The target was the thiol reductase thioredoxin from Bacillales: MISITTLEQFEEAIRQDKPALVKFQAGWCPDCTRLDMFIGPIQEQFDGYTWYDIDRDVLPEVAEAYDVRGIPSLLVFKDGEKTAHLHSAHAKTPDQVTEFLTSLER

The starting binder was a 118-residue nanobody: EVQLVESGGGLVQPGGSLTLSCAASGFTVSSFTMAWYRQAPGKKRELVAGVYTDDFIFYMDSVKGRFTISRDNAKNSVYLQMNSLRAEDTAVYYCAAFDSRKDNEAYWGQGTLVTVSS

The two are predicted to dock like this:
């Protein structure tokens, strides 16, 4: 995953032709640690996205702007616009994340 | 009121053992993700071990095989058994609780000092 640490980097990432998948996280978050243990194969399976991560504590203004209340959260952007949002309550297991991403393919 | 009270820290020689305890009140330990963190001087606080609401257990690589996290629902407590202690395990250890079913709120104990020195 590509780390985003500035607002400028975020704005550039979500405007790329390839859809951006943005994970909001924090290093102290145990659910984020668990997600990191299983996300590798999923990231490889869904390689139609560029995968980014944002530390919510580094860029709280971006988290607030896109209604990121809990972590981890997965947001999808196309052409600078948020098109999907997996809230933290539903981002606990590999199946939850895989089902979310599969649903976006219709 | 949510409270977490750690105990069991102290001074121990390399190769020794300690058991840390975390007594919880104001919530049921089985309903939250419970974790132990540590912070050494000049370093970031790091996740040492966690027990999740579905009983999944995480250990950081450097403590696997030496540390055991456990939850006792009857005593509403969480424990960290630390064996084969090394100087690098010297830190303040914190018990923490997270309500991962909703937007996360973190609750922290006061910390207990573990010093591993000859």
């Amino acid at each position: 995953m590509i780390s985003i640490t500035t607002l400028e980097q975020f704005e550039e990432a979500i405007r790329q032709d390839k859809p951006a998948l943005v994970k909001f996280q924090a290093g102290w978050c145990p659910d984020c640690t668990r997600l990191d243990m299983f996300i590798g194969p999923i990231q490889e399976q869904f390689d139609g996205y560029t995968w980014y991560d944002i530390d919510r504590d580094v860029l709280p203004e971006v988290a607030e702007a896109y209604d990121v209340r809990g972590i981890p959260s997965l947001l999808v952007f196309k052409d600078g616009e948020k098109t999907a949002h997996l809230h933290s309550a539903h981002a606990k297991t590999p199946d939850q994340v895989t089902e979310f991403l599969t649903s976006l393919e219709r | 009121e949510v409270q977490l009270v750690e105990s069991g820290g102290g001074l121990v020689q390399p190769g020794g053992s300690l058991t840390l305890s975390c007594a919880a009140s104001g919530f049921t330990v089985s309903s939250f993700t419970m974790a132990w963190y540590r912070q050494a001087p000049g370093k970031k606080r790091e996740l040492v071990a966690g027990v999740y609401t579905d009983d999944f257990i995480f250990y950081m690589d450097s403590v696997k095989g030496r540390f055991t996290i456990s939850r006792d629902n009857a005593k509403n407590s969480v424990y960290l058994q630390m064996n084969s202690l090394r100087a690098e395990d010297t830190a303040v250890y914190y018990c923490a609780a997270f309500d991962s079913r909703k937007d996360n709120e973190a609750y922290w104990g006061q910390g207990t000092l573990v010093t591993v020195s000859s």

The site combined a helical stretch of the target (P30, D31, T33, R34, M37) with loops around W28, G70, I71 and S88. Numbering is sequential along each chain and follows no antibody scheme. All structures and binding outcomes here were predicted by a model that scores the interface, and none was measured.

At the start, the binder's CDR2 faced the helix, with Y52, F56 and F58 lying against it and D54 forming a salt bridge to target R34. Binder T33 and L47 touched target P30, binder Y37 met W28, and binder F98 reached both. In CDR3, D103 paired with target R69, and N104 hydrogen-bonded to the backbone of target I71. This design was the first reference.

## Variant 1

Mutating F to T at position 58, F to M at position 98 and N to G at position 104 gave a predicted loss. The original side chains had contacted target T33, W28 with P30, and I71, respectively. The model could not place the variant reliably. Removing two rings and an amide probably thinned the interface, but no single mutation could be blamed.

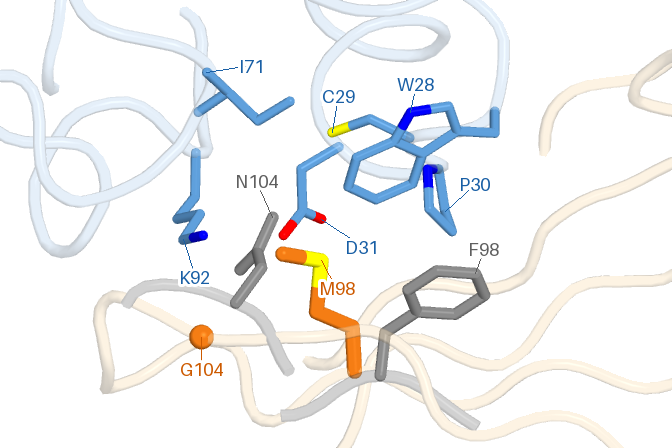
F to M at position 98 and N to G at position 104 near target W28, P30 and I71, with old side chains gray, new ones orange and target residues blue. Dashes in these pictures mark polar contacts in a single prediction; the text follows the consensus of the predictions, so the two can differ.

## Variant 2

With F to Y at position 98, the binder was less likely to bind, by the model. F98 had rested on target W28 and P30, and no dependable pose emerged for Y98. In this background, the added hydroxyl may have been awkward beside those largely nonpolar rings.

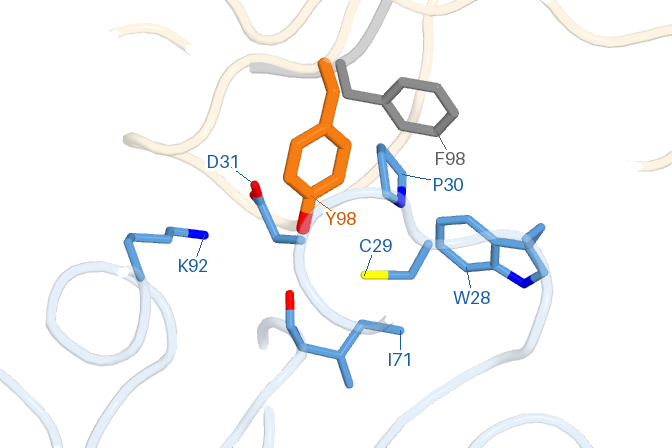
F to Y at position 98, with target W28, P30 and I71.

## Variant 3

D to E at position 103 left predicted binding about unchanged. The longer side chain kept the salt bridge to target R69 and added hydrogen bonds to H87, S88 and the G70 backbone. These may have only repaid the cost of displacing water and ordering a flexible side chain. The mutation was not kept.

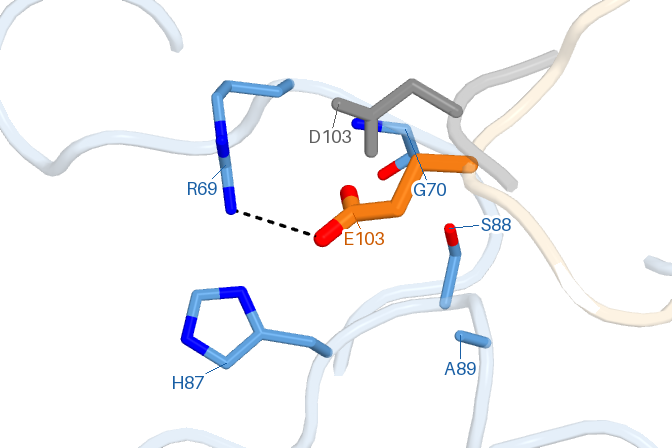
D to E at position 103, with target R69, G70, H87 and S88.

## Variant 4

Y to D at position 52 was expected to hurt. The tyrosine had lain against target P30 and R34 and hydrogen-bonded to the P30 backbone, while the variant's placement was uncertain. A negative charge near R34 apparently could not replace the ring's broad surface.

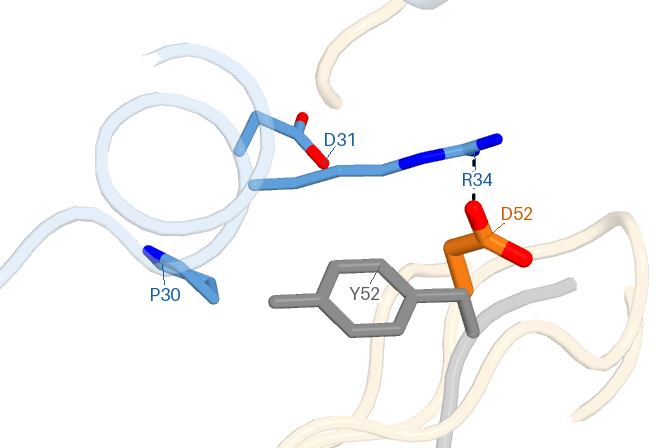
Y to D at position 52, with target P30, D31 and R34.

## Variant 5

Combining F to D at position 56, F to T at position 58 and D to Q at position 103 produced a large predicted loss. The phenylalanines had covered target T33, R34 and M37, and D103 had paired with target R69. Losing both nonpolar cover and a charge pair was a plausible cause, though there was no trustworthy complex to inspect.

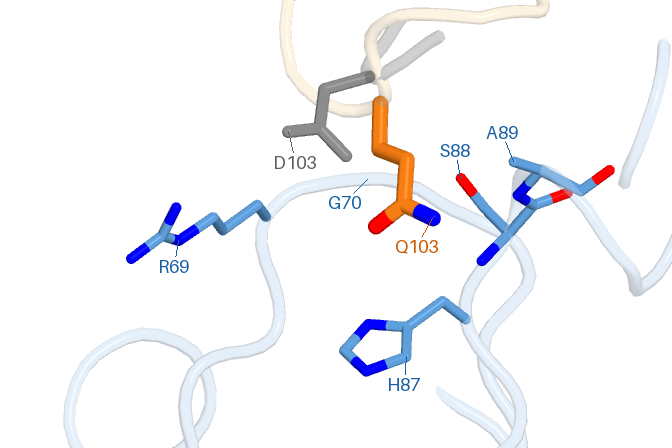
D to Q at position 103, with target R69, G70 and S88.

## Variant 6

Y to F at position 52 produced a large predicted gain and became the reference. The ring lost its hydrogen bond to target P30 but stayed against P30 and R34, and now touched D31 too. Elsewhere, binder F58 reached target P30 and binder N104 reached W28, while D103 lost its salt bridge. Removing the hydroxyl may have let the binder settle more snugly around the helix, outweighing the two polar contacts given up.

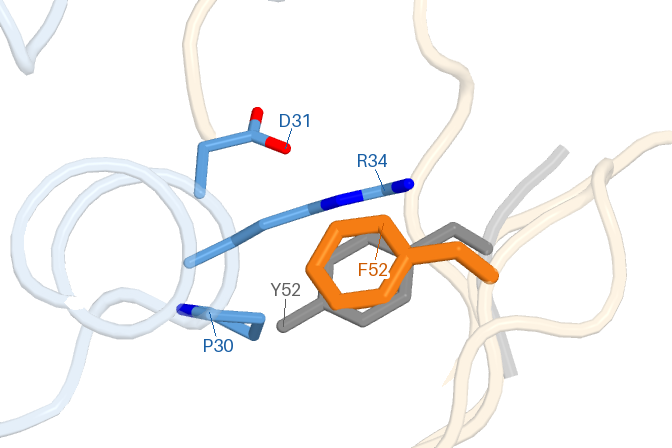
Y to F at position 52, with target P30, D31 and R34.

## Variant 7

F to Y at position 56 was far inferior to the new reference by the score. Both rings contacted target R34 and M37, so the contacts did not explain the drop. A hydroxyl may have been costly to accommodate near the methionine.

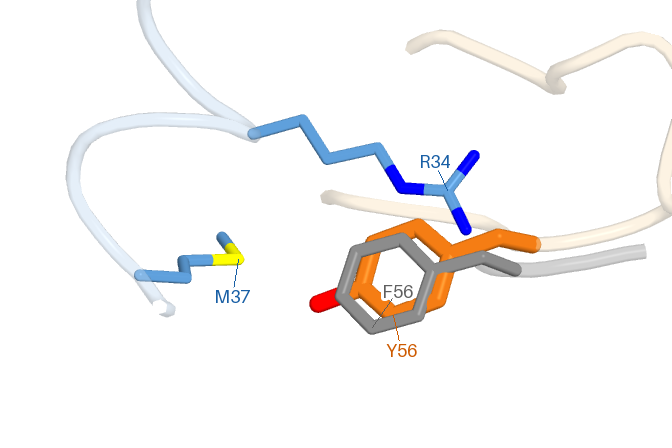
F to Y at position 56, with target R34 and M37.

## Variant 8

Mutating F to Y at positions 32, 52 and 98 sharply reduced predicted binding. Binder F32 had made no lasting contact, whereas F52 and F98 both touched target P30. The variant had no reliable pose. Undoing the gain at position 52 was the likeliest cause, although the other hydroxyls could have contributed.

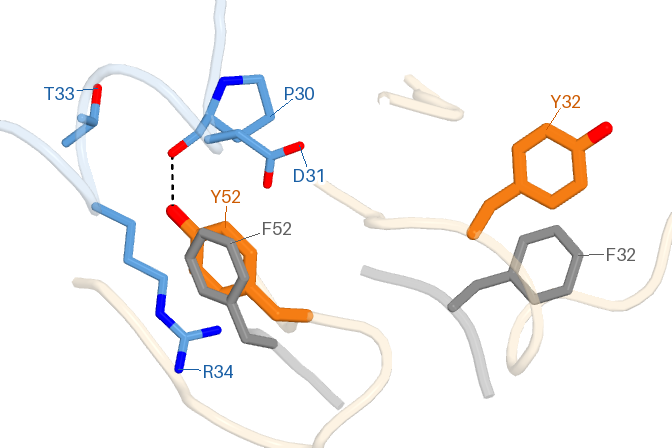
F to Y at positions 52 and 32, with target P30, D31, T33 and R34.

## Variant 9

N to G at position 104 made the binder much less likely to bind, by the model. The asparagine had fitted against target W28 and I71 and hydrogen-bonded to the I71 backbone. Glycine only grazed target R69, G70 and S88, suggesting that N104 anchored CDR3 to these loops.

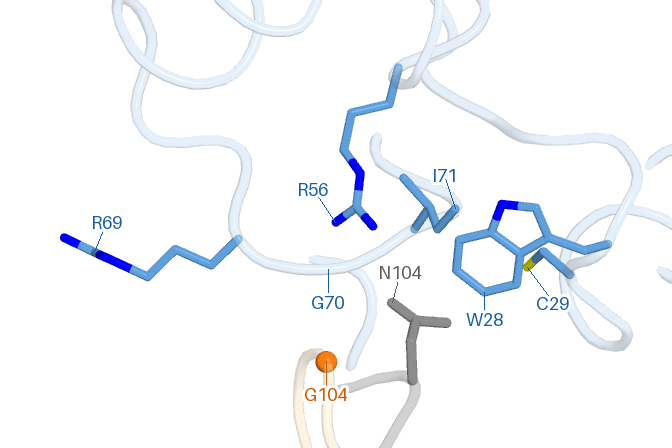
N to G at position 104, with target W28, R69, G70 and I71.

## Variant 10

S to D at position 31, I to T at position 57 and D to E at position 103 together gave a predicted loss. Binder positions 31 and 57 had no consistent target contact before or after. E103 retained the aspartate's contacts with target G70 and S88 and added a hydrogen bond to the G70 backbone. The contacts offered no clear reason for the loss.

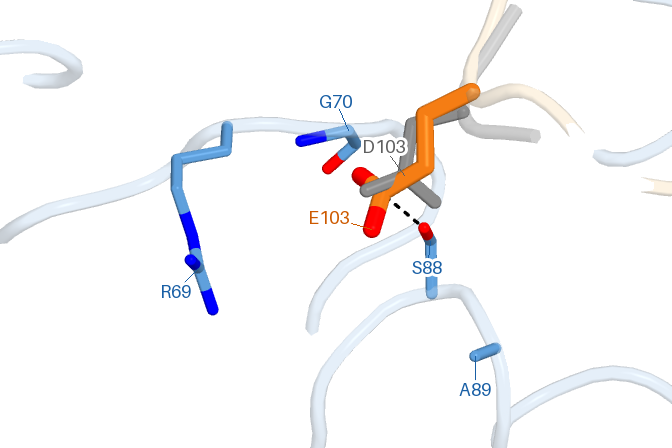
D to E at position 103, with target R69, G70 and S88.

## Variant 11

F to Y at position 98, now alongside F52, left predicted binding essentially level and was not adopted. Either ring leaned on target P30. Position 98 no longer touched target W28 in this reference, which might explain why a hydroxyl that was unfavorable in variant 2 was tolerated here.

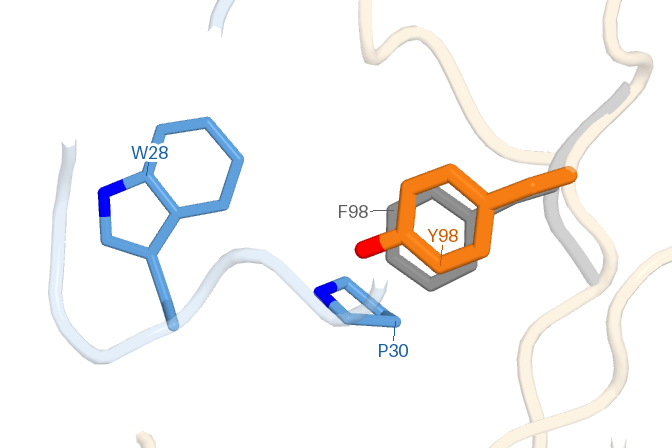
F to Y at position 98, with target W28 and P30.

## Variant 12

D to Y at position 54 was expected to hurt badly. The salt bridge to target R34 became a hydrogen bond, and binder L47 lost contact with target P30. A bulky neutral residue seemed a poor substitute for a compact carboxylate opposite the arginine's positive charge.

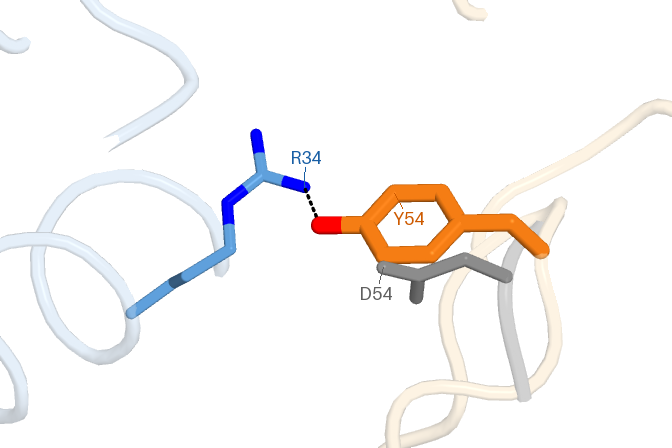
D to Y at position 54, with target R34.

## Variant 13

The variant with F to L at position 52, F to Q at position 56 and F to T at position 58 was far inferior by the score. The three rings had covered the target helix from P30 to M37, and without them the model found no convincing arrangement. Smaller or more polar side chains probably could not cover that surface, though their separate effects were unresolved.

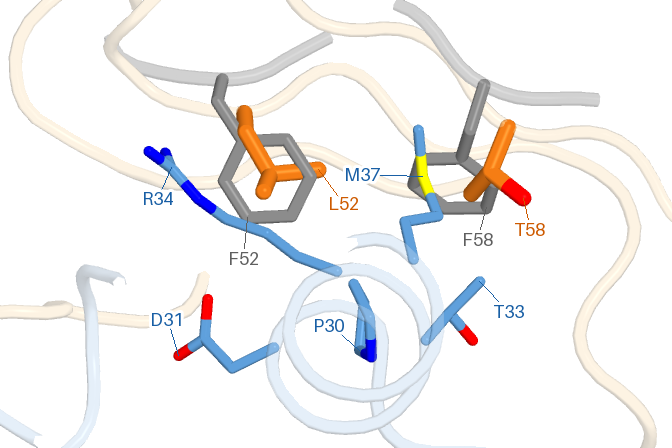
F to L at position 52 and F to T at position 58, with target P30, T33, R34 and M37.

## Variant 14

After F to Y at position 32, I to T at position 57 and K to R at position 102, predicted binding was about the same. None of these binder positions engaged the target steadily in either form, consistent with the neutral result. The reference stayed in place.

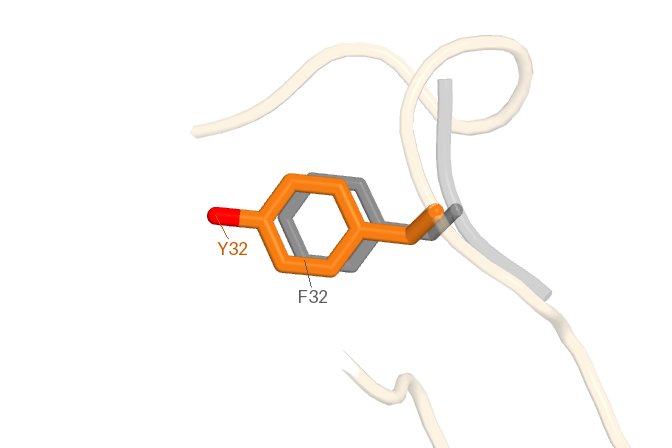
F to Y at position 32, with no target residue near enough to draw.

## Variant 15

F to R at position 52, F to L at position 56 and F to Y at position 98 brought a large predicted loss. The old rings had contacted target P30, D31, R34 and M37, but the new contacts could not be assigned with confidence. An arginine near target R34 could have caused charge repulsion, although it was not tested alone.

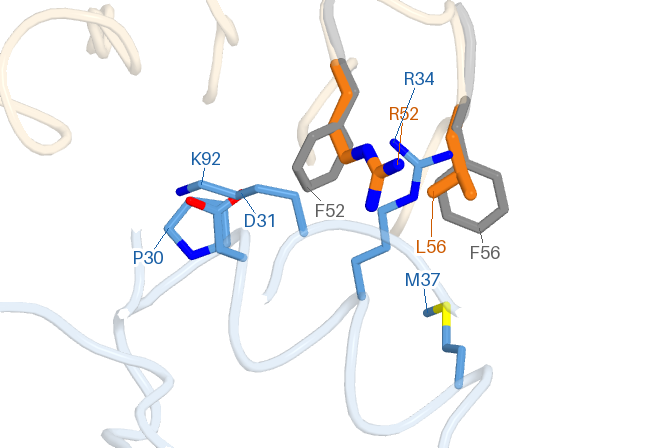
F to R at position 52 and F to L at position 56, laid onto the reference pose, with target P30, D31, R34 and M37.

## Variant 16

With S to D at position 31, F to L at position 56 and F to Y at position 98, predicted binding improved, and all three mutations were kept. L56 preserved the contacts with target R34 and M37, and Y98 stayed on target P30. Binder D31 found no steady partner, and binder F52 lost its contact with target D31.

The contacts did not account for the gain, and no one mutation could be credited. Because L56 and Y98 also appeared in variant 15, R52 became the stronger suspect for that loss.

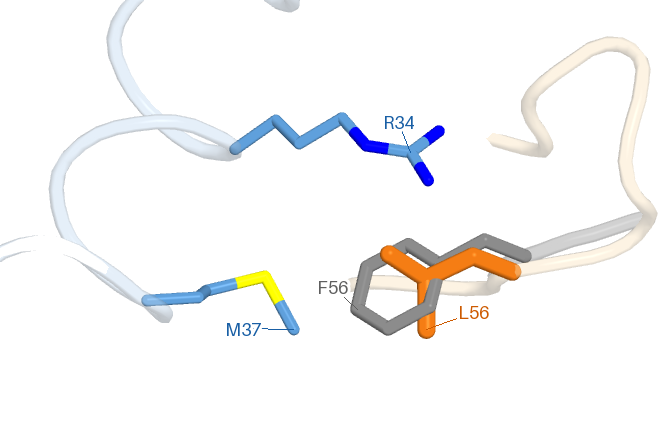
F to L at position 56, with target R34 and M37.

## Final design

Variant 16 was the best overall: EVQLVESGGGLVQPGGSLTLSCAASGFTVSDFTMAWYRQAPGKKRELVAGVFTDDLIFYMDSVKGRFTISRDNAKNSVYLQMNSLRAEDTAVYYCAAYDSRKDNEAYWGQGTLVTVSS

It carried S to D at position 31, Y to F at position 52, F to L at position 56 and F to Y at position 98. It was far superior to the start by the score, with moderate confidence in the modelled interface.

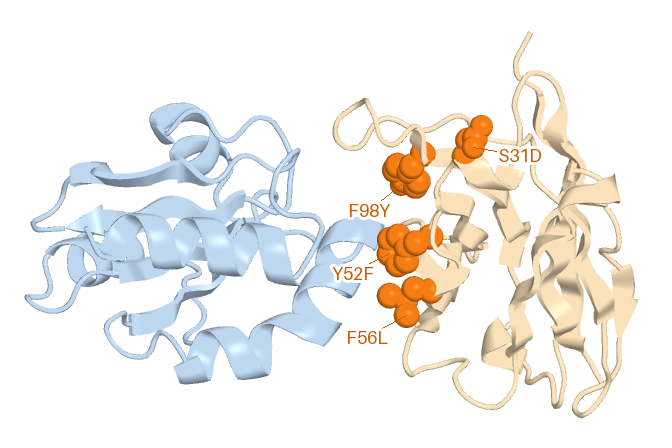
The final complex, with the target pale blue, the binder pale orange and side chains that differ from the start as orange spheres.

## What the predictions favored

The predictions favored nonpolar cover over the target helix: phenylalanine at binder position 52 against P30 and R34, leucine or phenylalanine at 56 against R34 and M37, and phenylalanine at 58 against P30 and T33, though 58 was never mutated alone. They also favored two polar anchors, binder D54 opposite target R34 and binder N104 at target W28 and I71. Framework Y37 and L47 covered target W28 and P30 but went untested.

With F52 present, binder position 98 accepted either phenylalanine or tyrosine, while extra hydrogen bonds from glutamate at 103 brought no predicted benefit in either background. The choices to avoid were a ring hydroxyl at 52 or 56, a charge at 52, loss of the acid at 54 or the amide at 104, and replacing several interface rings at once with smaller or polar side chains.